# What Makes a Binder Better Against a DUF1273 Family Protein

The starting design is a 63-residue minibinder. Its target is a DUF1273 family protein from Streptomycetaceae, and the sequence shown may be one domain of it.

Target sequence: MTTLAVTGHMDLTDESVPLVREALRSLLAGYSEDLIGVSCIAAGSDSIFAEEVTAAGGRLVVVVPSQDYRARKVKPEHAAVFDHLVETAVEVFTLPHETAGRSAYEAANAELLQRADRLVAVWDGLPPSGKGGGTADTVQDARAAGVPVDVVWPDGAARRG

Starting design: QIPRFSRENGSVLEALLLHTERFMIEKYREAKRSGKISDDTAYDDWYRDYSASSDDDDDDDWR

The predicted pose of the binder on its target:
Amino acid sequence: MTTLAVTGHMDLTDESVPLVREALRSLLAGYSEDLIGVSCIAAGSDSIFAEEVTAAGGRLVVVVPSQDYRARKVKPEHAAVFDHLVETAVEVFTLPHETAGRSAYEAANAELLQRADRLVAVWDGLPPSGKGGGTADTVQDARAAGVPVDVVWPDGAARRG
Amino acid sequence: QIPRFSRENGSVLEALLLHTERFMIEKYREAKRSGKISDDTAYDDWYRDYSASSDDDDDDDWR
Repeated sequence: MTTLAVTGHMDLTDESVPLVREALRSLLAGYSEDLIGVSCIAAGSDSIFAEEVTAAGGRLVVVVPSQDYRARKVKPEHAAVFDHLVETAVEVFTLPHETAGRSAYEAANAELLQRADRLVAVWDGLPPSGKGGGTADTVQDARAAGVPVDVVWPDGAARRG
Repeated sequence: QIPRFSRENGSVLEALLLHTERFMIEKYREAKRSGKISDDTAYDDWYRDYSASSDDDDDDDWR
């Protein structure tokens, strides 16, 4: 049984989505049906990964960063995808933070890494923004903790910026 | 004490949504008890303001 956690950019261009999906599908094809994927189900990379884990026959575990996250941070355009993926998940963990914010996001990333055998990072390779709690921060923390990282950034992928 | 919902025990989505609703109702009640909002403030008006409030984020681009 292998546990993969995901981190990755939310603001993928429309043209990047199918490229990232296919790259993730190829990566996950190397794992057995004993795969567990752990995601916060943010828009973009988190959700594509979650979809591809379940399509590969794996099990999805969801980490929700705060108690108000679904109410406050899941935008209407993402709500149907979020709720569907939660419905698909075998487990959902809600962290104790009352309010979504950088400390909640940092704790969510730490939870992902604590569970992970490996981190899958849909990441353009640029350094942390300085805000904390993002994709580059999670990759940095994974490497410092000795969690192997698979970077996924297929040719042609881009962020909206 | 961290909520954990398992598919073995029924709908994970229903459990998450119920937990979220209970949490939001309690936040509303706390805001009234503490005087941060008036006793006349309706839940739906408070909820709309709470859900729209900006603390330190630019939407959900935390990744």

Everything here is computed: the structures are models, the outcomes are predictions, and no binding has been measured.

The binder begins with a short strand that runs beside the target strand E91 to T94. Binder P3 and F5 pair with target T94 and V92 through their backbones, while binder R4 forms a salt bridge with target E91. Helix 1 of the binder lays L13 and L16 against target F82, D83, V86 and E87, and F23 against target Q67, D68 and E98. Helix 2 brings Y47 and Y50 to target D68, A71 and R72. The C-terminal loop ends in W62, beside target C40, P65 and Y105, and R63, which forms a salt bridge with target D46.

Each variant below is compared with the incumbent, meaning the highest-scoring design so far. Try to guess each outcome before reading on.

## 1. R4K, L13R, L17Q and D60P

What happens when strand residue R4 becomes lysine, helix 1 residues L13 and L17 become arginine and glutamine, and loop residue D60 becomes proline?

Prediction: the variant is predicted to be harmful, and the incumbent stays. K4 keeps its predecessor's salt bridge with target E91 and its contact with F93. R13 still lies against D83, V86 and E87, and adds a salt bridge with E87. But Q17 loses L17's contact with target R70, P60 loses D60's contact with K75, and binder W62 drops its hydrogen bond to Y69. These losses probably outweigh the added charge pair.

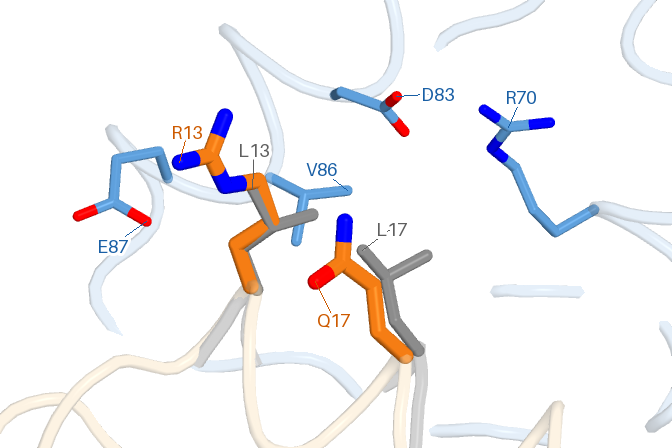
Close-up of L13R and L17Q, with old side chains gray, new ones orange, and target residues R70, D83, V86 and E87 blue. Each close-up shows one of several predicted models, with close polar atoms joined by dashes; the discussion ignores those that don't recur across predictions.

## 2. F5R, H19S and R63H

Can the binder take arginine at strand position 5, serine at helix 1 position 19 and histidine at loop position 63?

Prediction: the swaps look harmless together, scoring about level with the incumbent, which is kept. R5 loses F5's backbone pairing and side-chain contact with target V92, and S19 loses H19's hydrogen bond to Q67. H63 gives up R63's salt bridge with D46 but still hydrogen-bonds to D46 and T7, and it gains contacts with C40 and L112. Those new contacts may offset the losses.

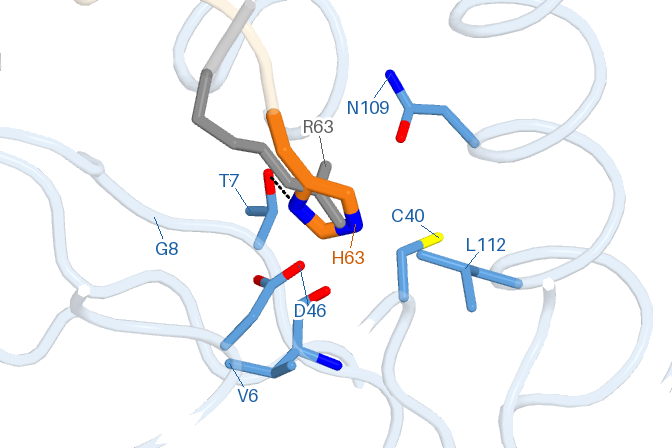
Close-up of R63H with target residues V6, T7, G8, C40, D46, N109 and L112.

## 3. I2H, L13G, S51D and S53E

What follows from histidine at loop position 2, glycine at helix 1 position 13, and acidic residues at helix 2 positions 51 and 53?

Prediction: this variant scores far below the incumbent and is dropped. The model gives no pose worth trusting, so the new contacts cannot be read. In the incumbent, I2 touches target T94, L95 and P96, L13 covers D83, V86 and E87, S51 lies only lightly against A71 and R72, and S53 has no steady contact. Glycine has no side chain to fill L13's place, which may be part of the problem.

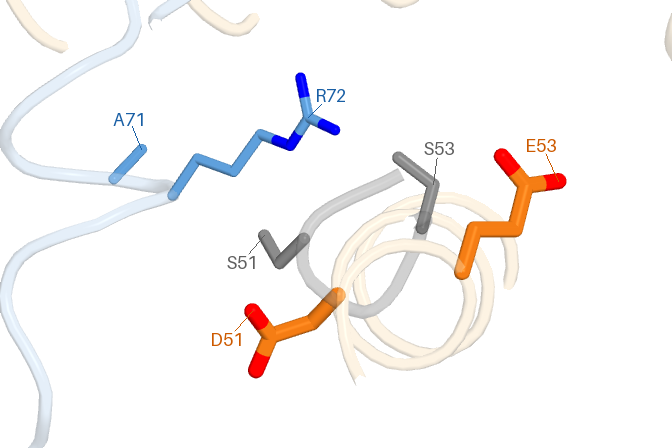
Close-up of S51D and S53E, the variant laid onto the earlier design's pose, with target residues A71 and R72.

## 4. F5Y and R63M

Does tyrosine at strand position 5, joined by methionine at loop position 63, change the picture?

Prediction: harmless, with a score about equal to the incumbent's, so neither swap is carried forward. Y5 keeps the backbone pairing with target V92 but not F5's side-chain contact. M63 loses the salt bridge with D46 and the hydrogen bonds to T7 and N109, and rests instead against C40, D46 and L112. Binder D60 moves close to target D11, another negative charge. The contacts do not explain why so much lost polarity costs so little.

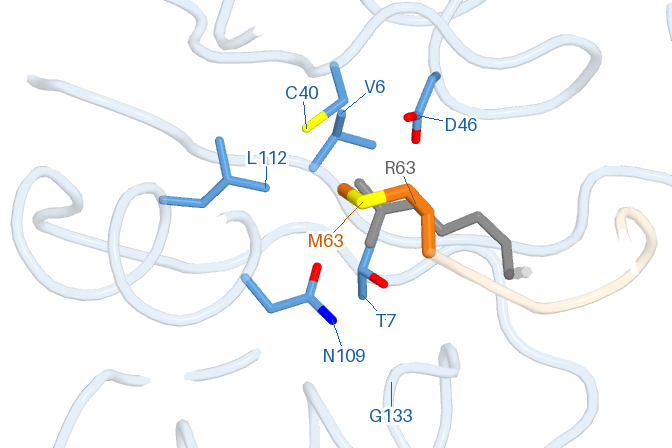
Close-up of R63M with target residues V6, T7, C40, D46, N109, L112 and G133.

## 5. R7Q, M24F and K27F

What if R7, in the loop after the strand, becomes glutamine while helix 1 residues M24 and K27 both become phenylalanine?

Prediction: harmful, and by a wide margin; the incumbent stays. Again there is no reliable pose. What is at stake is R7's hydrogen bond to the backbone of target T88 and its pairing with V90, M24's contact with D68 and A71, and K27's salt bridge with E98. Uncharged F27 cannot form that salt bridge, a possible contributor, though the three swaps cannot be separated.

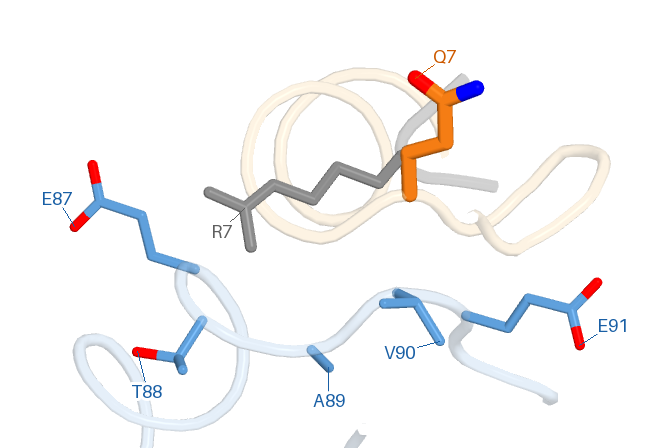
Close-up of R7Q, the variant laid onto the earlier design's pose, with target residues E87, T88, A89, V90 and E91.

## 6. F23L and D55S

How does the interface respond to leucine at helix 1 position 23 and serine at helix 2 position 55?

Prediction: the pair scores below the incumbent, which holds its place. L23 still meets target Q67 and D68 but no longer reaches E98. S55 loses D55's salt bridge with R72. A new salt bridge between binder D59 and target K73 does not rescue the score. The likely reason is simple: leucine is smaller than phenylalanine, and serine carries no charge to offer R72.

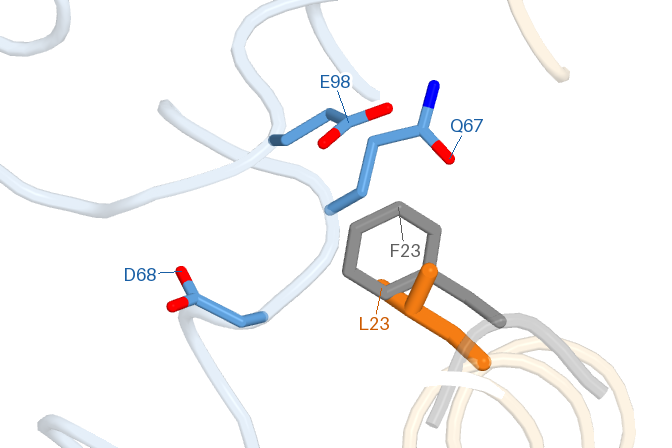
Close-up of F23L with target residues Q67, D68 and E98.

## 7. L16F and W62Y

What do two aromatic swaps do, phenylalanine at helix 1 position 16 and tyrosine at loop position 62?

Prediction: helpful. The variant scores above the incumbent and replaces it, so both swaps carry forward. F16 keeps L16's contacts with target F82 and V86 and adds V64, R70 and V92. Y62 leaves C40, P65 and Y69 for R102, K131 and G132 to G134, while staying on Y105. There are costs: K27 loses its salt bridge with E98, and D60 again sits near D11. The larger F16 probably helps by covering more hydrophobic surface, but no variant isolates it.

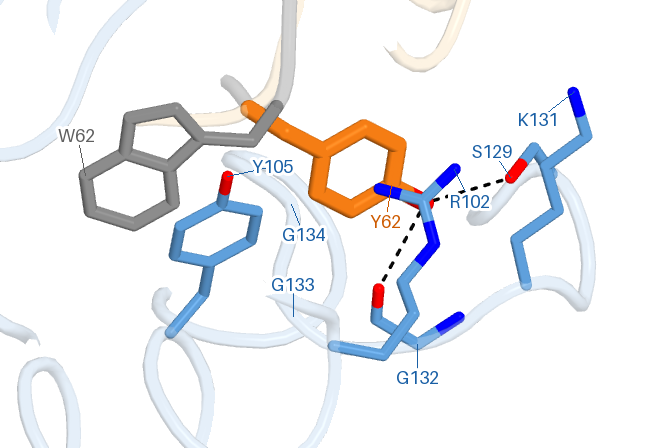
Close-up of W62Y with target residues R102, Y105, S129, K131, G132, G133 and G134.

## 8. R4A, R7F and F23Y

Can the strand end do without R4 and R7, replaced by alanine and phenylalanine, if helix 1 residue F23 becomes tyrosine?

Prediction: harmful, so the incumbent is unchanged. A4 and F7 have no steady target contact, whereas R4 had its salt bridge with target E91 and R7 its hydrogen bonds to the backbone of E87, T88 and A89. Y23 keeps all of F23's contacts and adds a hydrogen bond to the backbone of E98. The backbone pairings of P3 with T94 and F5 with V92 disappear, perhaps because the arginines help hold the strand in place.

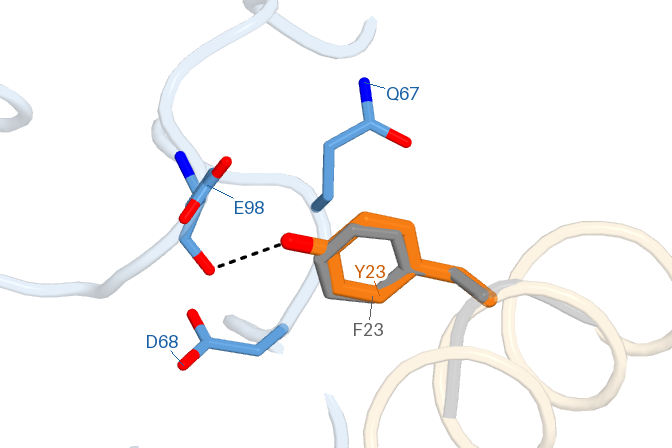
Close-up of F23Y with target residues Q67, D68 and E98.

## 9. F23Y and K27H

And if tyrosine at position 23 comes instead with histidine at position 27, one turn further along helix 1?

Prediction: this too scores below the incumbent, and neither swap is kept. Y23 again holds target Q67, D68 and E98 and hydrogen-bonds to the backbone of E98. K27 has only a light touch on E98 and T99 in the incumbent, and H27 has no steady contact. So little is lost that the contacts do not account for the drop.

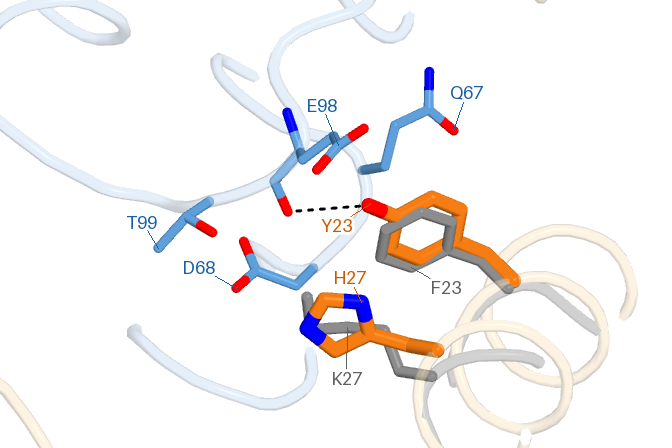
Close-up of F23Y and K27H with target residues Q67, D68, E98 and T99.

## 10. R7I and L13K

What becomes of the design when loop residue R7 turns into isoleucine and helix 1 residue L13 into lysine?

Prediction: harmful; the incumbent remains. I7 only grazes target V90, having lost R7's hydrogen bonds to the backbone of E87, T88 and A89. K13 stays near E87 but leaves D83 and V86. Elsewhere, Y50 gains a contact with A71 and Y62 loses a hydrogen bond to the backbone of G132. Isoleucine's side chain cannot hydrogen-bond as arginine's does, which probably matters here.

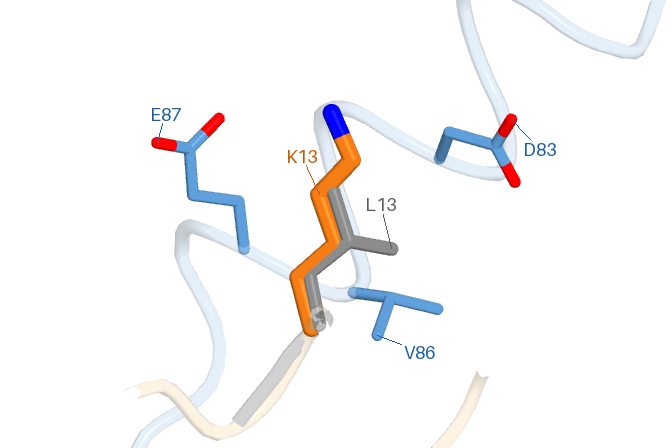
Close-up of L13K with target residues D83, V86 and E87.

## 11. R4M, S51W and D59F

Do three larger or greasier side chains, methionine on the strand at 4, tryptophan on helix 2 at 51 and phenylalanine in the loop at 59, improve the fit?

Prediction: no, the variant scores below the incumbent and is set aside. M4 still touches target E91 and F93, but without the salt bridge. W51 trades S51's hydrogen bond to the backbone of A71 for contact with A71, V74 and K75. F59 gives up D59's hydrogen bond to S129 and settles among C40, A42, P65, Y69 and Y105. More contact does not mean a better score here; the missing charge at position 4 may be one reason.

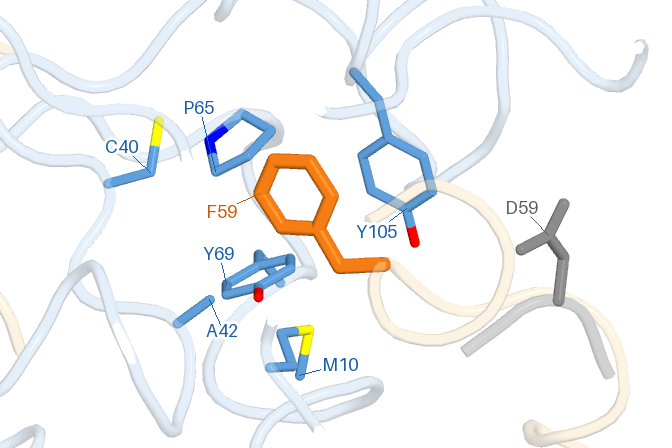
Close-up of D59F, the old binder laid onto the new pose, with target residues M10, C40, A42, P65, Y69 and Y105.

## 12. P3L, S6T and S53A

What is the effect of leucine at strand position 3, threonine at loop position 6 and alanine at helix 2 position 53?

Prediction: helpful. This variant scores above the incumbent and takes over, carrying all three swaps forward. L3 keeps P3's backbone pairing and contact with target T94, and also reaches Q67. T6 makes firm contact with E91, where S6 had only a light one. A53 gives up a hydrogen bond to R72, but binder D55 now forms a salt bridge with that residue. The added side-chain bulk at 3 and 6 may help, though the swaps were not tested apart.

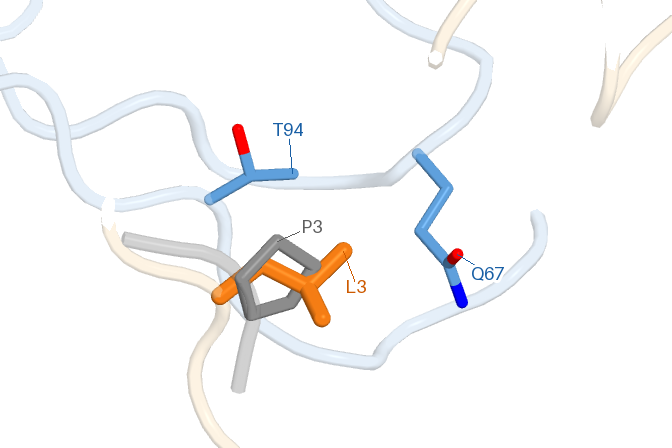
Close-up of P3L with target residues Q67 and T94.

## 13. L3W, R4Y and F23K

Would tryptophan at 3 and tyrosine at 4 on the strand, plus lysine at 23 on helix 1, do better still?

Prediction: harmful, and the incumbent stands. W3 keeps the backbone pairing with target T94 but loses L3's side-chain contacts with Q67 and T94. Y4 touches F93 without R4's salt bridge to E91. K23 forms a salt bridge with E98 and keeps Q67, but loses D68. The new charge pair at 23 probably does not make up for the one lost at 4.

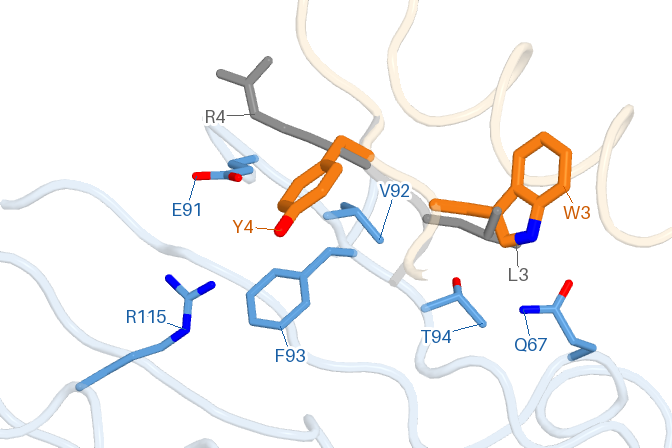
Close-up of L3W and R4Y with target residues Q67, E91, V92, F93, T94 and R115.

## 14. R7M, A53V and S54Y

What if loop residue R7 becomes methionine and helix 2 gains bulk, with valine at 53 and tyrosine at 54?

Prediction: the variant scores below the incumbent, so nothing carries forward. M7 only brushes target A89 and V90, without R7's hydrogen bonds to the backbone of E87, T88 and A89. V53 gains contact with R72 and Y54 with K75. Yet nearby hydrogen bonds vanish, from Y50 to R72, S51 to A71 and D57 to K73. The extra bulk may be disturbing them.

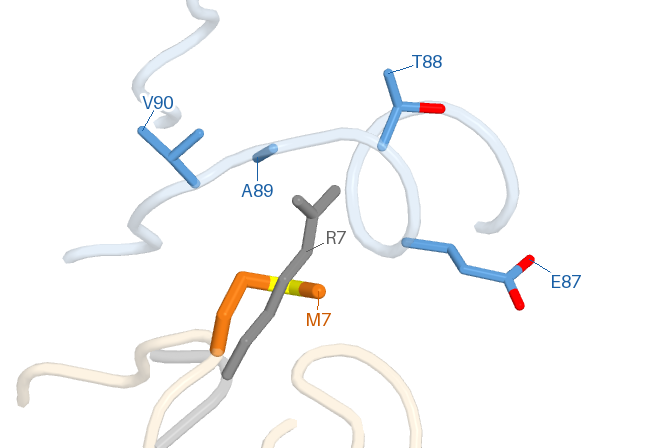
Close-up of R7M with target residues E87, T88, A89 and V90.

## 15. L3Y, T20H, S54G and Y62W

How do four swaps fare together: tyrosine at strand position 3, histidine at helix 1 position 20, glycine at helix 2 position 54, and tryptophan back at loop position 62?

Prediction: helpful. The variant scores above the incumbent and replaces it, with all four swaps kept. Y3 holds target Q67 and T94 and adds P96. H20 hydrogen-bonds to the backbone of Q67 and A71, where T20 had only light contacts. G54's backbone hydrogen-bonds to K73. W62 returns to C40, P65 and Y105 and hydrogen-bonds to Y69, leaving K131 and the glycines. The polar, aromatic H20 may contribute, but credit cannot be divided.

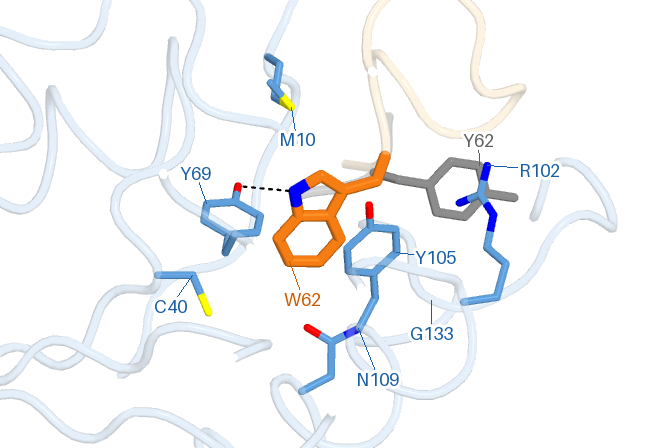
Close-up of Y62W with target residues M10, C40, Y69, R102, Y105, N109 and G133.

## 16. F5P, H19L and H20Y

Can strand residue F5 become proline while helix 1 residues H19 and H20 become leucine and tyrosine?

Prediction: strongly harmful; the score falls far below the incumbent, which stays. No dependable pose comes out. At risk are F5's backbone pairing and contact with target V92, H19's contact with Q67, and H20's hydrogen bonds to the backbone of Q67 and A71. Proline's rigid backbone may suit this strand position poorly, but the other two swaps could matter as much.

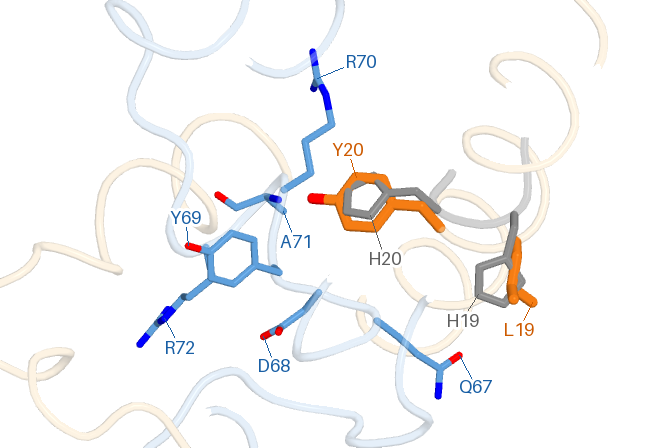
Close-up of H20Y and H19L, the variant laid onto the earlier design's pose, with target residues Q67, D68, Y69, R70, A71 and R72.

## 17. F5Q, Y47W, A53P and R63F

What do glutamine at strand position 5, tryptophan and proline at helix 2 positions 47 and 53, and phenylalanine at loop position 63 do together?

Prediction: harmful again by a large margin, so the incumbent is kept. Q5 holds the backbone pairing with target V92 but loses F5's side-chain contact. W47 stays on A71, and P53 has no steady contact. F63 leaves D46 and N109 to sit among C40, P65, Y69, Y105 and A108. S51 and G54 lose their hydrogen bonds to A71 and K73, possibly because proline fits poorly inside a helix.

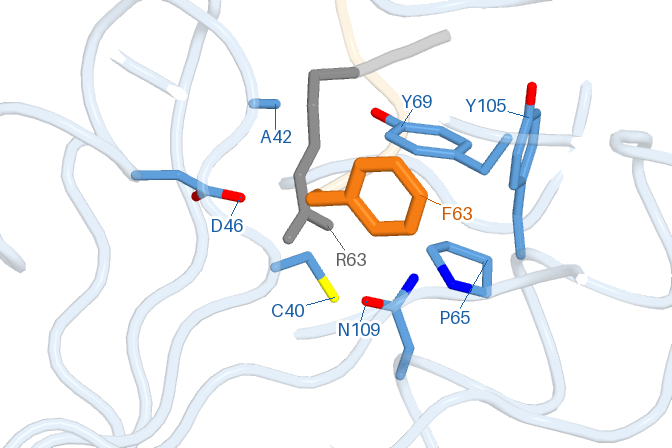
Close-up of R63F, the old binder laid onto the new pose, with target residues C40, A42, D46, P65, Y69, Y105 and N109.

## 18. V12W, L17Q, F23Y and W62V

What happens with tryptophan, glutamine and tyrosine at helix 1 positions 12, 17 and 23, and valine at loop position 62?

Prediction: harmful, scoring far below the incumbent. W12 shifts from target V92 to E87, and Q17 trades L17's contact with R70 for a faint one with D83. Y23 keeps F23's contacts and adds a hydrogen bond to the backbone of E98. V62 loses C40, P65 and the hydrogen bond to Y69, touching M10, Y105, G133 and G134 only lightly. Valine is probably too small to replace an aromatic ring there.

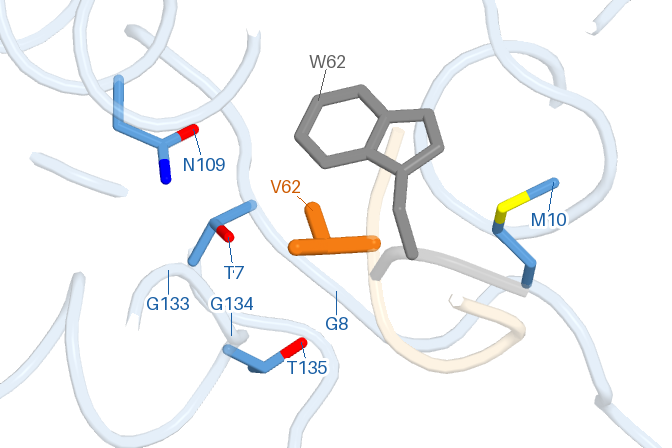
Close-up of W62V with target residues T7, G8, M10, N109, G133, G134 and T135.

## The final design

The incumbent after variant 15 is the overall best, and it is predicted to be far better than the start. It differs by P3Y, S6T, L16F, T20H, S53A and S54G; position 62 is tryptophan again.

Final design: QIYRFTRENGSVLEAFLLHHERFMIEKYREAKRSGKISDDTAYDDWYRDYSAAGDDDDDDDWR

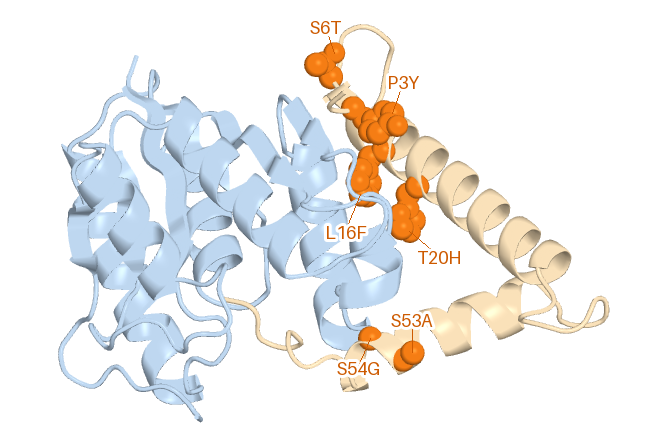
The whole final complex, with the target pale blue, the binder pale orange, and the side chains that differ from the start shown as orange spheres.

## What this target wants from a binder

The predictions favor a strand beside target E91 to T94 with arginine at 4 and 7. R4 pairs with E91, and R7 hydrogen-bonds to the backbone of E87 and T88. Every replacement tried at either position falls in a variant that scores below its incumbent, though always alongside other swaps. Position 3 does well with leucine or tyrosine, but not in the variant with tryptophan. Position 5 is less clear: arginine and tyrosine appear in harmless variants, proline and glutamine in strongly harmful ones.

On helix 1, the predictions favor leucine at 13 and 17, and phenylalanine at 16 and 23. Polar or charged replacements at 13 and 17 never help, even when they add a salt bridge, and neither do leucine, tyrosine or lysine at 23. Histidine at 20 arrives in a helpful variant.

On helix 2, small residues at 51, 53 and 54 look safer than bulky ones, acids or proline. In the model, aspartates at 55 and 57 to 60 lie near target R72, K73, K75, R102 and K131, a sensible match of charge, but acids close to D11 face a like charge.

In the last loop, position 62 wants an aromatic residue: tryptophan and tyrosine both appear in helpful variants, valine in a strongly harmful one. R63 makes many polar contacts, yet histidine and methionine seem tolerated there, while phenylalanine appears only in a strongly harmful variant. Since nearly all these lessons come from bundled swaps, single-swap tests are the natural next check.